# A minibinder against a YceI-like protein

The target was a lipid/polyisoprenoid-binding YceI-like domain-containing protein from Bacteroidota.

Target sequence: MQRTLTNTSASILVIMMAMGTFSLSAQKLITKTMVVDFYSTTPIEDIKAHLEDGLGIINTASNKAVFQVKIESFEFEKALMQEHFNENYLHSVRYPKAIFSVTIEGMEDWSNQGEHAVNLVGDMLVHGVTKSINVPAIIAINQAVGMELTANFTIKPEDHGIEVPSLVVAKIAESIDIHVKATFK

Starting binder: EEEEEEEEDEEEEEEMSEEDREEMRIVRLMRREAYKTKDPKMKRDMLELVRDQREWIRERAAQ

A model of the two together, with the target as the first chain:
Amino acid sequence: MQRTLTNTSASILVIMMAMGTFSLSAQKLITKTMVVDFYSTTPIEDIKAHLEDGLGIINTASNKAVFQVKIESFEFEKALMQEHFNENYLHSVRYPKAIFSVTIEGMEDWSNQGEHAVNLVGDMLVHGVTKSINVPAIIAINQAVGMELTANFTIKPEDHGIEVPSLVVAKIAESIDIHVKATFK
Amino acid sequence: EEEEEEEEDEEEEEEMSEEDREEMRIVRLMRREAYKTKDPKMKRDMLELVRDQREWIRERAAQ
């Protein structure tokens, strides 16, 4: 008695992969707060500005994000500098917003707690001029507290058609340091 | 299309929580900016994100 059962290669297709994927990857995130500081040091004058009403959206399923700030929300220590910033440099009536539209690269799993080093890769619109930029950032996830994004990067006024008075061009920093801190629920 | 979505959003917001209303306000602000954006890629990416966020808020509020 030796009937060999040819239980051949039954193509057992396991259809279990998609079940229960209600992870953070389907979540859409909107900022609770977004603070932006910029800083420029020159031999003649230090320029600092601060705003707290930036806005942003992150789609964790697509890893896309958009951030925007209202140029008139930047506060300066000196009112005259703020006036010049808005009227002579950024022309904020004509170009009221700065926009950063990006893909978040290097984010592996939005459900993992802790700090994640990422790159925000995309386009920066300032003063009506769009330029490609890569911004290194840290995304910190704590499921009890929420998510925080921090980034430090530079922009060059010249890249966005922002004219600085020629009298001080040789002594003005060619780039502006930007610090962003955004919190999400 | 933009005006239609804004009118719809305003009606739904009267029935939403304060948190949902604030998020819808942000969505509206960013949608308006997206329509003003001249760069085709940036505009497309912004509108996609805003539309997805709008749908997410509406679905959450309807629960």

All structures and outcomes here were computed, and none was measured in an assay.

## The helices facing target Ile30

Step 1 introduced Ile26Lys in binder helix 2, where isoleucine had rested against target Ile30 and Leu55. Next to the starting sequence, the variant was predicted to bind better, and it became the parent sequence. Lysine kept both contacts and added a hydrogen bond to the backbone of target Thr31. Its hydrocarbon stem probably stood in for isoleucine while its amine supplied a polar anchor.

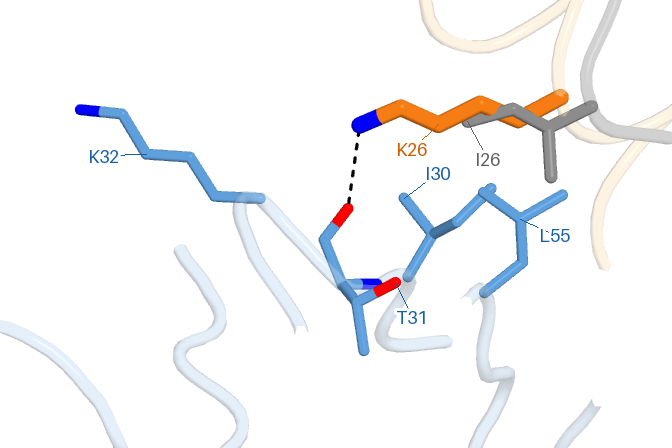
Ile26Lys beside target Ile30, Thr31, Lys32 and Leu55, with the old side chain gray, the new one orange and target residues blue. In every panel, a dashed line is a polar contact in that particular model; some don't hold up in repeat predictions, and the text doesn't count them.

Step 2 combined Glu33Gly + Gln53Met. Glu33, in helix 2, had touched target Gln68 and Ile99 and formed a salt bridge with Lys97; Gln53, in helix 3, had met target Ile57 and hydrogen-bonded to the Lys28 backbone. The variant was predicted to be affinity-enhancing and was carried forward. Glycine gave up the bridge, while methionine exchanged the hydrogen bond for added contact with target Leu29 and Ile30. Broader nonpolar packing may have outweighed the losses, though neither mutation was isolated.

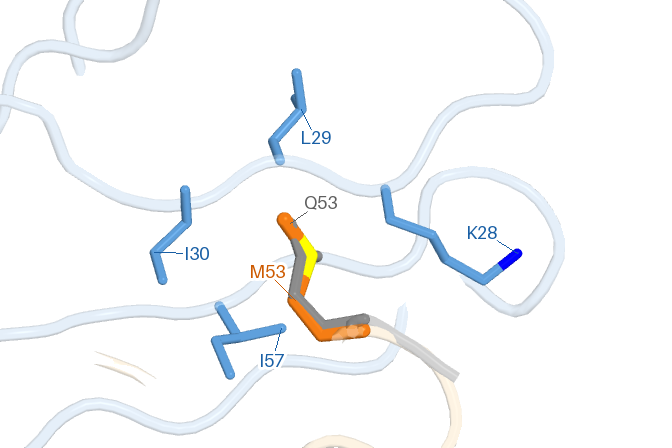
Gln53Met with target Lys28, Leu29, Ile30 and Ile57.

Step 3 made Glu23Tyr + Lys26Ala + Val27Leu in helix 2. Glu23 had touched target Ile30, Val27 had only grazed it, and Lys26 now bonded to the backbone of both Thr31 and Lys32. The mutations left the modelled hold looser than the parent's. Tyrosine gained a hydrogen bond to the target Lys185 backbone, but alanine retained only Leu55, so losing the lysine anchor was a plausible cause.

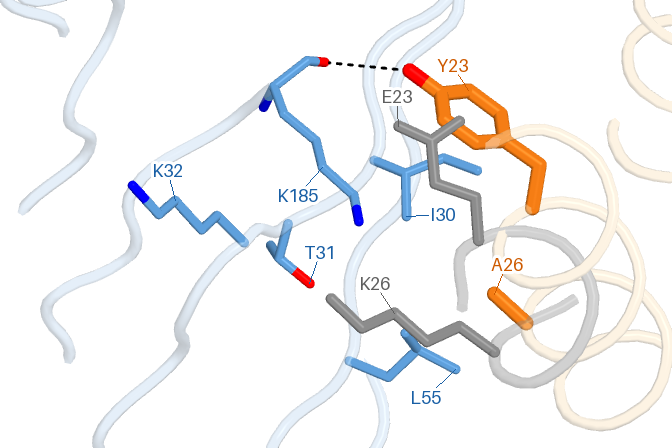
Lys26Ala and Glu23Tyr with target Ile30, Thr31, Lys32, Leu55 and Lys185.

Step 4 changed that same anchoring lysine alone, with Lys26Leu. Predicted affinity stood far below that of the parent sequence. Leucine still lay against target Ile30 and Leu55 but could not bond to the backbone, suggesting that nonpolar contact was not enough here.

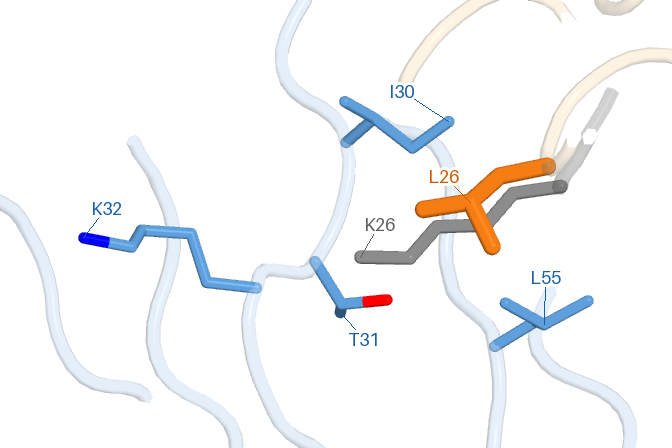
Lys26Leu with target Ile30, Thr31, Lys32 and Leu55.

## The contacts near target Lys97 and Lys28

Step 5 brought Leu29Asp + Gly33Glu + Asp52Glu. Binder Leu29 had leaned on target Leu55, its backbone bonded to Gln68; Gly33 had made little contact, and Asp52 in helix 3 had touched target Lys28. The variant was expected to bind worse than the parent. Asp29 and Glu33 both formed salt bridges with target Lys97, and Glu52 bonded to Asn59. Exposed ion pairs compete with water and perhaps could not repay the lost Leu55 contact.

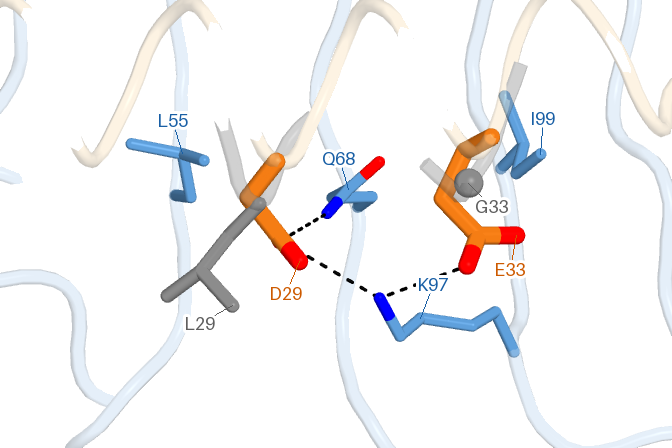
Leu29Asp and Gly33Glu with target Leu55, Gln68, Lys97 and Ile99.

Step 6 joined Lys26Leu + Trp56Phe + Arg60Lys. Lys26 had anchored helix 2, while in helix 3 Trp56 had lain against target Lys28 and Arg60 had no steady partner. The combination was computed to be strongly affinity-lowering. No reliable binding arrangement emerged, although step 4 suggested that Lys26Leu could account for much of the loss.

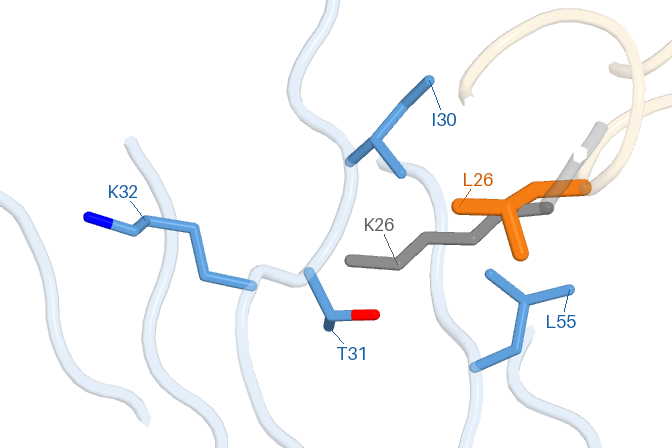
Lys26Leu shown with target Ile30, Thr31, Lys32 and Leu55.

In step 7, Trp56His replaced the large ring resting on target Lys28. It left the predicted hold about as it was, and the parent was retained. Histidine kept the contact, so a smaller ring apparently sufficed.

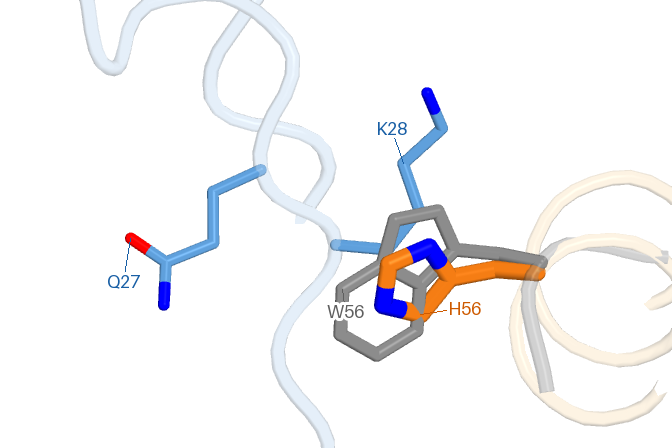
Trp56His with target Gln27 and Lys28.

Step 8 made Glu23Asn + Lys26Phe + Leu29Arg, altering three residues that together had covered target Ile30 and Leu55. Modelled affinity fell far below the parent's, and the binder could not be placed with confidence. Removing the lysine's hydrogen bonds and putting a positive charge near target Lys97 may both have contributed.

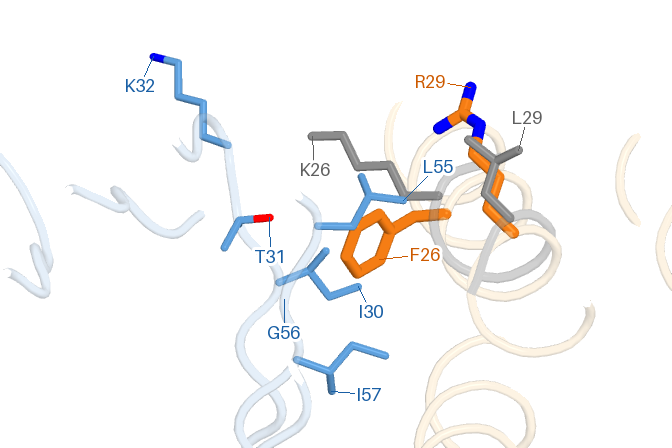
Lys26Phe and Leu29Arg with target Ile30, Thr31, Lys32, Leu55, Gly56 and Ile57.

## The patch around target Ile57 and Val66

Step 9 introduced Glu23Tyr + Met30Ile + Thr37Val. Glu23 had touched target Ile30; Met30, in helix 2, had covered target Leu55, Gly56, Ile57 and Val66; and Thr37, in a loop, had brushed target Ile99 and Leu125. This variant was predicted to bind better and became the parent sequence. The new isoleucine traded Gly56 for Gln68, while tyrosine and valine kept their predecessors' contacts. A less flexible side chain may have suited this nonpolar patch, but the gain belonged to the three mutations together.

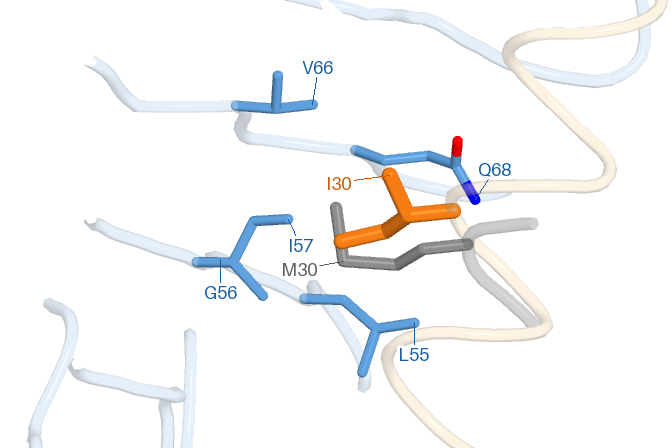
Met30Ile with target Leu55, Gly56, Ile57, Val66 and Gln68.

Step 10 combined Tyr23Ile + Leu49His + Asp52Pro. Tyr23 had touched target Ile30. In helix 3, Leu49 had nestled among target Ile57, Asn59, Lys64, Ala65 and Val66, and Asp52 had bonded to Asn59. The prediction marked the variant as strongly affinity-lowering. Histidine found backbone hydrogen bonds to target Asn59 and Lys64, but proline lost the aspartate's bond. A polar ring in a largely nonpolar site and a proline within a helix were both likely liabilities.

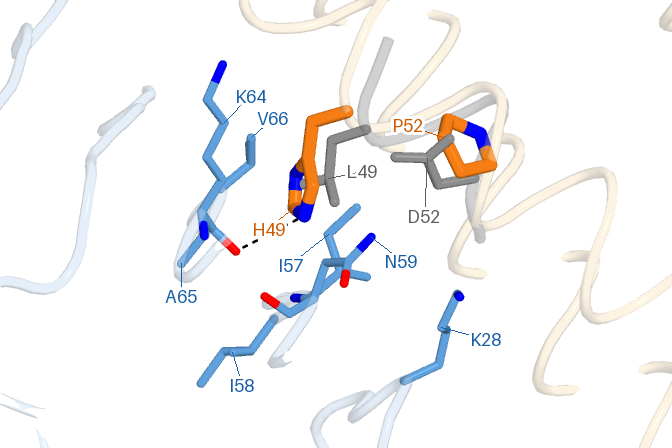
Leu49His and Asp52Pro with target Lys28, Ile57, Asn59, Lys64, Ala65 and Val66.

Step 11 made Ile30Val + Arg32Gln + Trp56Tyr. Binder Ile30 had spanned the patch from target Leu55 to Gln68, Arg32 in helix 2 had skimmed target Lys97, and Trp56 now touched target Lys28 and Ile30. The computed hold became looser than the parent's. Valine no longer reached target Gln68, nor tyrosine target Ile30, so the smaller side chains probably covered too little surface.

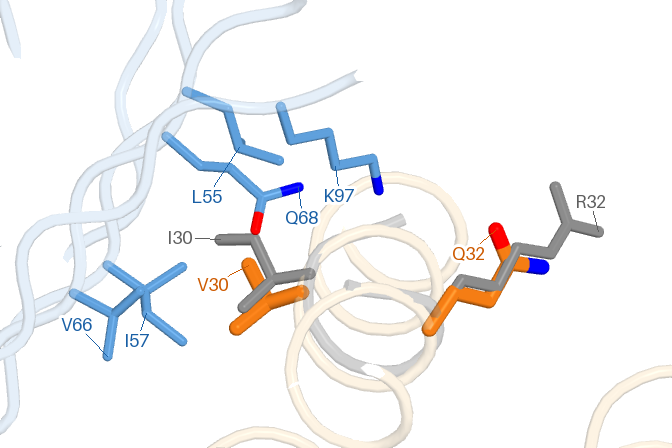
Ile30Val and Arg32Gln with target Leu55, Ile57, Val66, Gln68 and Lys97.

Step 12 brought Tyr23Phe + Leu29Phe + Met46Leu. The old residues had touched target Ile30, Leu55 and, from helix 3, Val66 and Ile99, respectively. Expected affinity stood far below the parent's. Those contacts survived, with Phe29 adding target Lys70 and Lys97 and Leu46 adding Ser101. Despite small losses elsewhere, the contacts did not explain so large a drop.

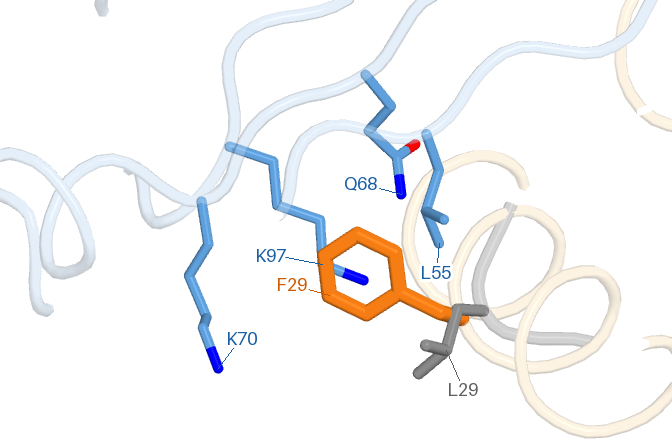
Leu29Phe with target Leu55, Gln68, Lys70 and Lys97.

## The surface shared by helices 2 and 3

Step 13 made Met53Asn alone, where methionine had spanned target Lys28, Ile30 and Ile57. Next to the parent, the variant was predicted to bind far worse. Asparagine kept Lys28 and Ile57 but missed Ile30, and its amide was probably a poor match for this nonpolar surface.

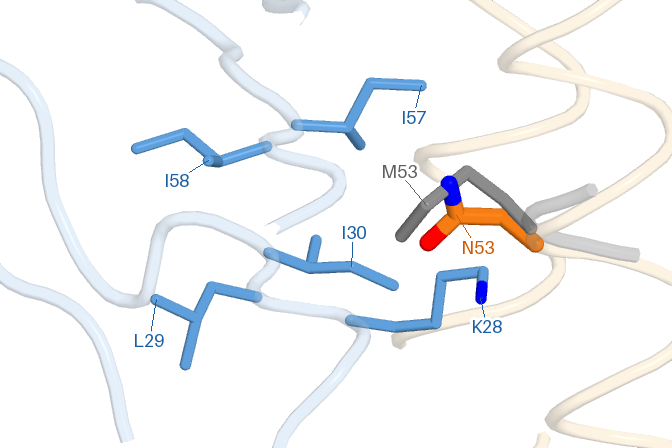
Met53Asn with target Lys28, Leu29, Ile30, Ile57 and Ile58.

Step 14 joined Lys26Ile + Trp56Asp + Gln63Lys. Lys26 had bonded to the target Thr31 backbone, Trp56 had touched target Lys28 and Ile30, and the terminal Gln63 had no lasting contact. The set was modelled as affinity-lowering. Isoleucine lost the hydrogen bond, aspartate kept only Lys28, and Lys63 found no partner. Reversing step 1 likely explained part of the decline.

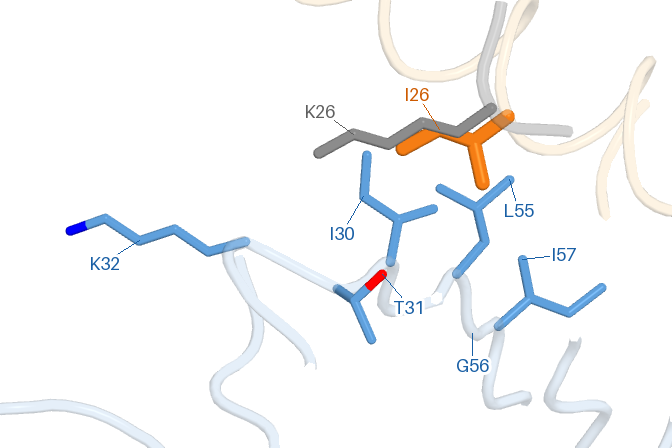
Lys26Ile with target Ile30, Thr31, Lys32, Leu55, Gly56 and Ile57.

Step 15 made Leu49Met + Met53Gln + Ile57Glu in helix 3. Leu49 had filled the site beside target Val66, Met53 had covered target Ile30, and binder Ile57 had just grazed that residue. The mutations left the predicted hold far looser. Met49 lost target Val66 despite gaining Ile58 and a backbone bond to Lys28, Gln53 missed target Ile30, and Glu57 had no steady contact. Thinner nonpolar coverage was the likely cost.

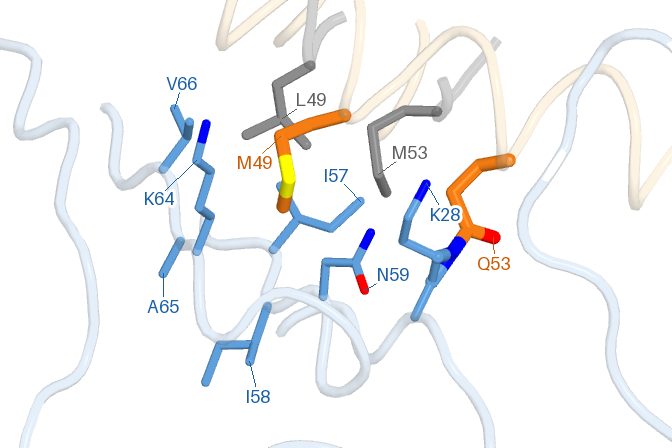
Leu49Met and Met53Gln with target Lys28, Ile57, Ile58, Asn59, Lys64, Ala65 and Val66.

Step 16 tested Met53Thr, again replacing the methionine across target Lys28, Ile30 and Ile57. Computed affinity stood about level with that of the parent, which was kept. Threonine preserved all three contacts, perhaps helped by its methyl group. Reaching target Ile30, which both amides had failed to do, seemed to matter more than length.

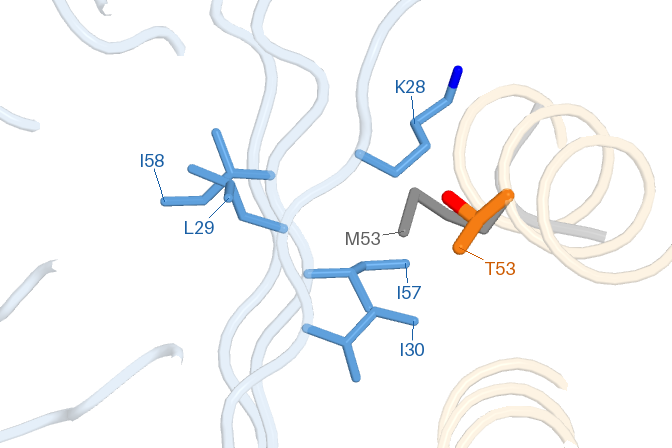
Met53Thr with target Lys28, Leu29, Ile30, Ile57 and Ile58.

Step 17 paired Lys26Leu + Ile30Met, changing the anchor to target Thr31 and the residue over target Leu55, Ile57, Val66 and Gln68. The variant was expected to bind far worse than the parent, and no dependable complex was obtained. Since Lys26Leu had been costly alone, this said little about methionine.

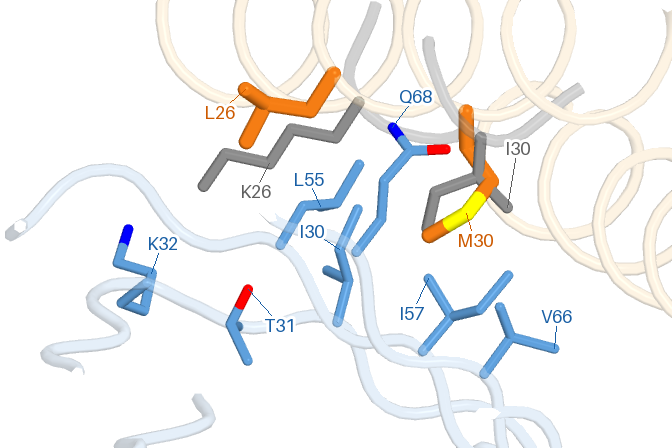
Ile30Met and Lys26Leu with target Ile30, Thr31, Lys32, Leu55, Ile57, Val66 and Gln68.

Step 18 introduced Gly33Tyr, where glycine had scarcely met target Gln68, Lys97 and Ile99. The mutation was predicted to be roughly affinity-preserving and was not adopted. Tyrosine settled against target Pro96, Lys97 and Ile99, but binder Ile30 lost target Val66 and the Leu29 backbone lost its bond to target Lys97. Gains and losses may have cancelled.

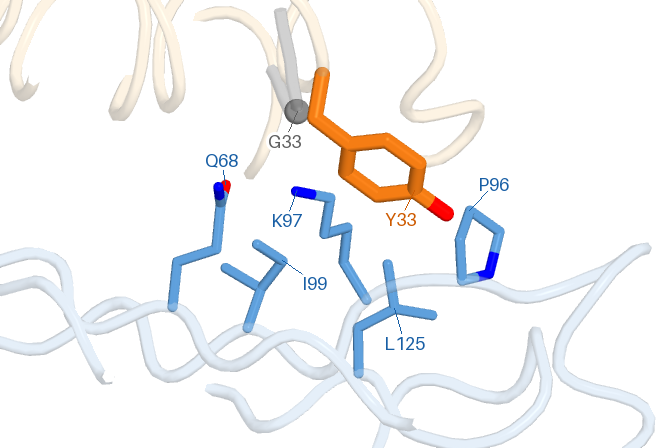
Gly33Tyr with target Gln68, Pro96, Lys97, Ile99 and Leu125.

## The complete interface

The best design came from step 9 and carried Glu23Tyr + Ile26Lys + Met30Ile + Glu33Gly + Thr37Val + Gln53Met. It was predicted to bind far better than the starting sequence, with a confidently modelled interface.

Final binder: EEEEEEEEDEEEEEEMSEEDREYMRKVRLIRRGAYKVKDPKMKRDMLELVRDMREWIRERAAQ

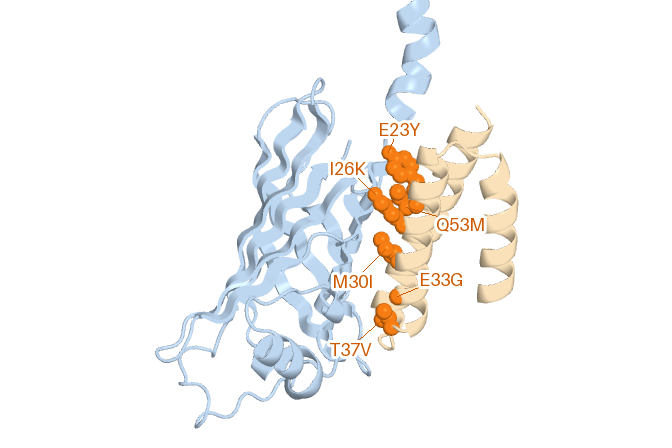
The final complex, with the target pale blue, the binder pale orange and side chains that differ from the start as orange spheres.

The predictions favored a nonpolar face secured by a well-placed polar anchor. The clearest preferences were at binder position 26, for a lysine that covered target Ile30 and Leu55 while bonding to the Thr31 backbone, and at position 53, for methionine or threonine reaching target Ile30. Evidence from combined mutations also favored binder Leu29, Ile30 and Leu49 over the surface formed by target Leu55, Ile57 and Val66.

Around this core, binder Tyr23 met target Ile30, Met42 and Met46 covered target Ile99, Asp52 bonded to target Asn59, and Lys41 paired with target Asp123. Position 33 accepted glycine or tyrosine, and position 56 tryptophan or histidine.

The predictions argued against purely nonpolar residues at 26, amides at 53 and, less directly, charge at 29 or proline within helix 3. Extra salt bridges to target Lys97 did not make up for the changes that came with them.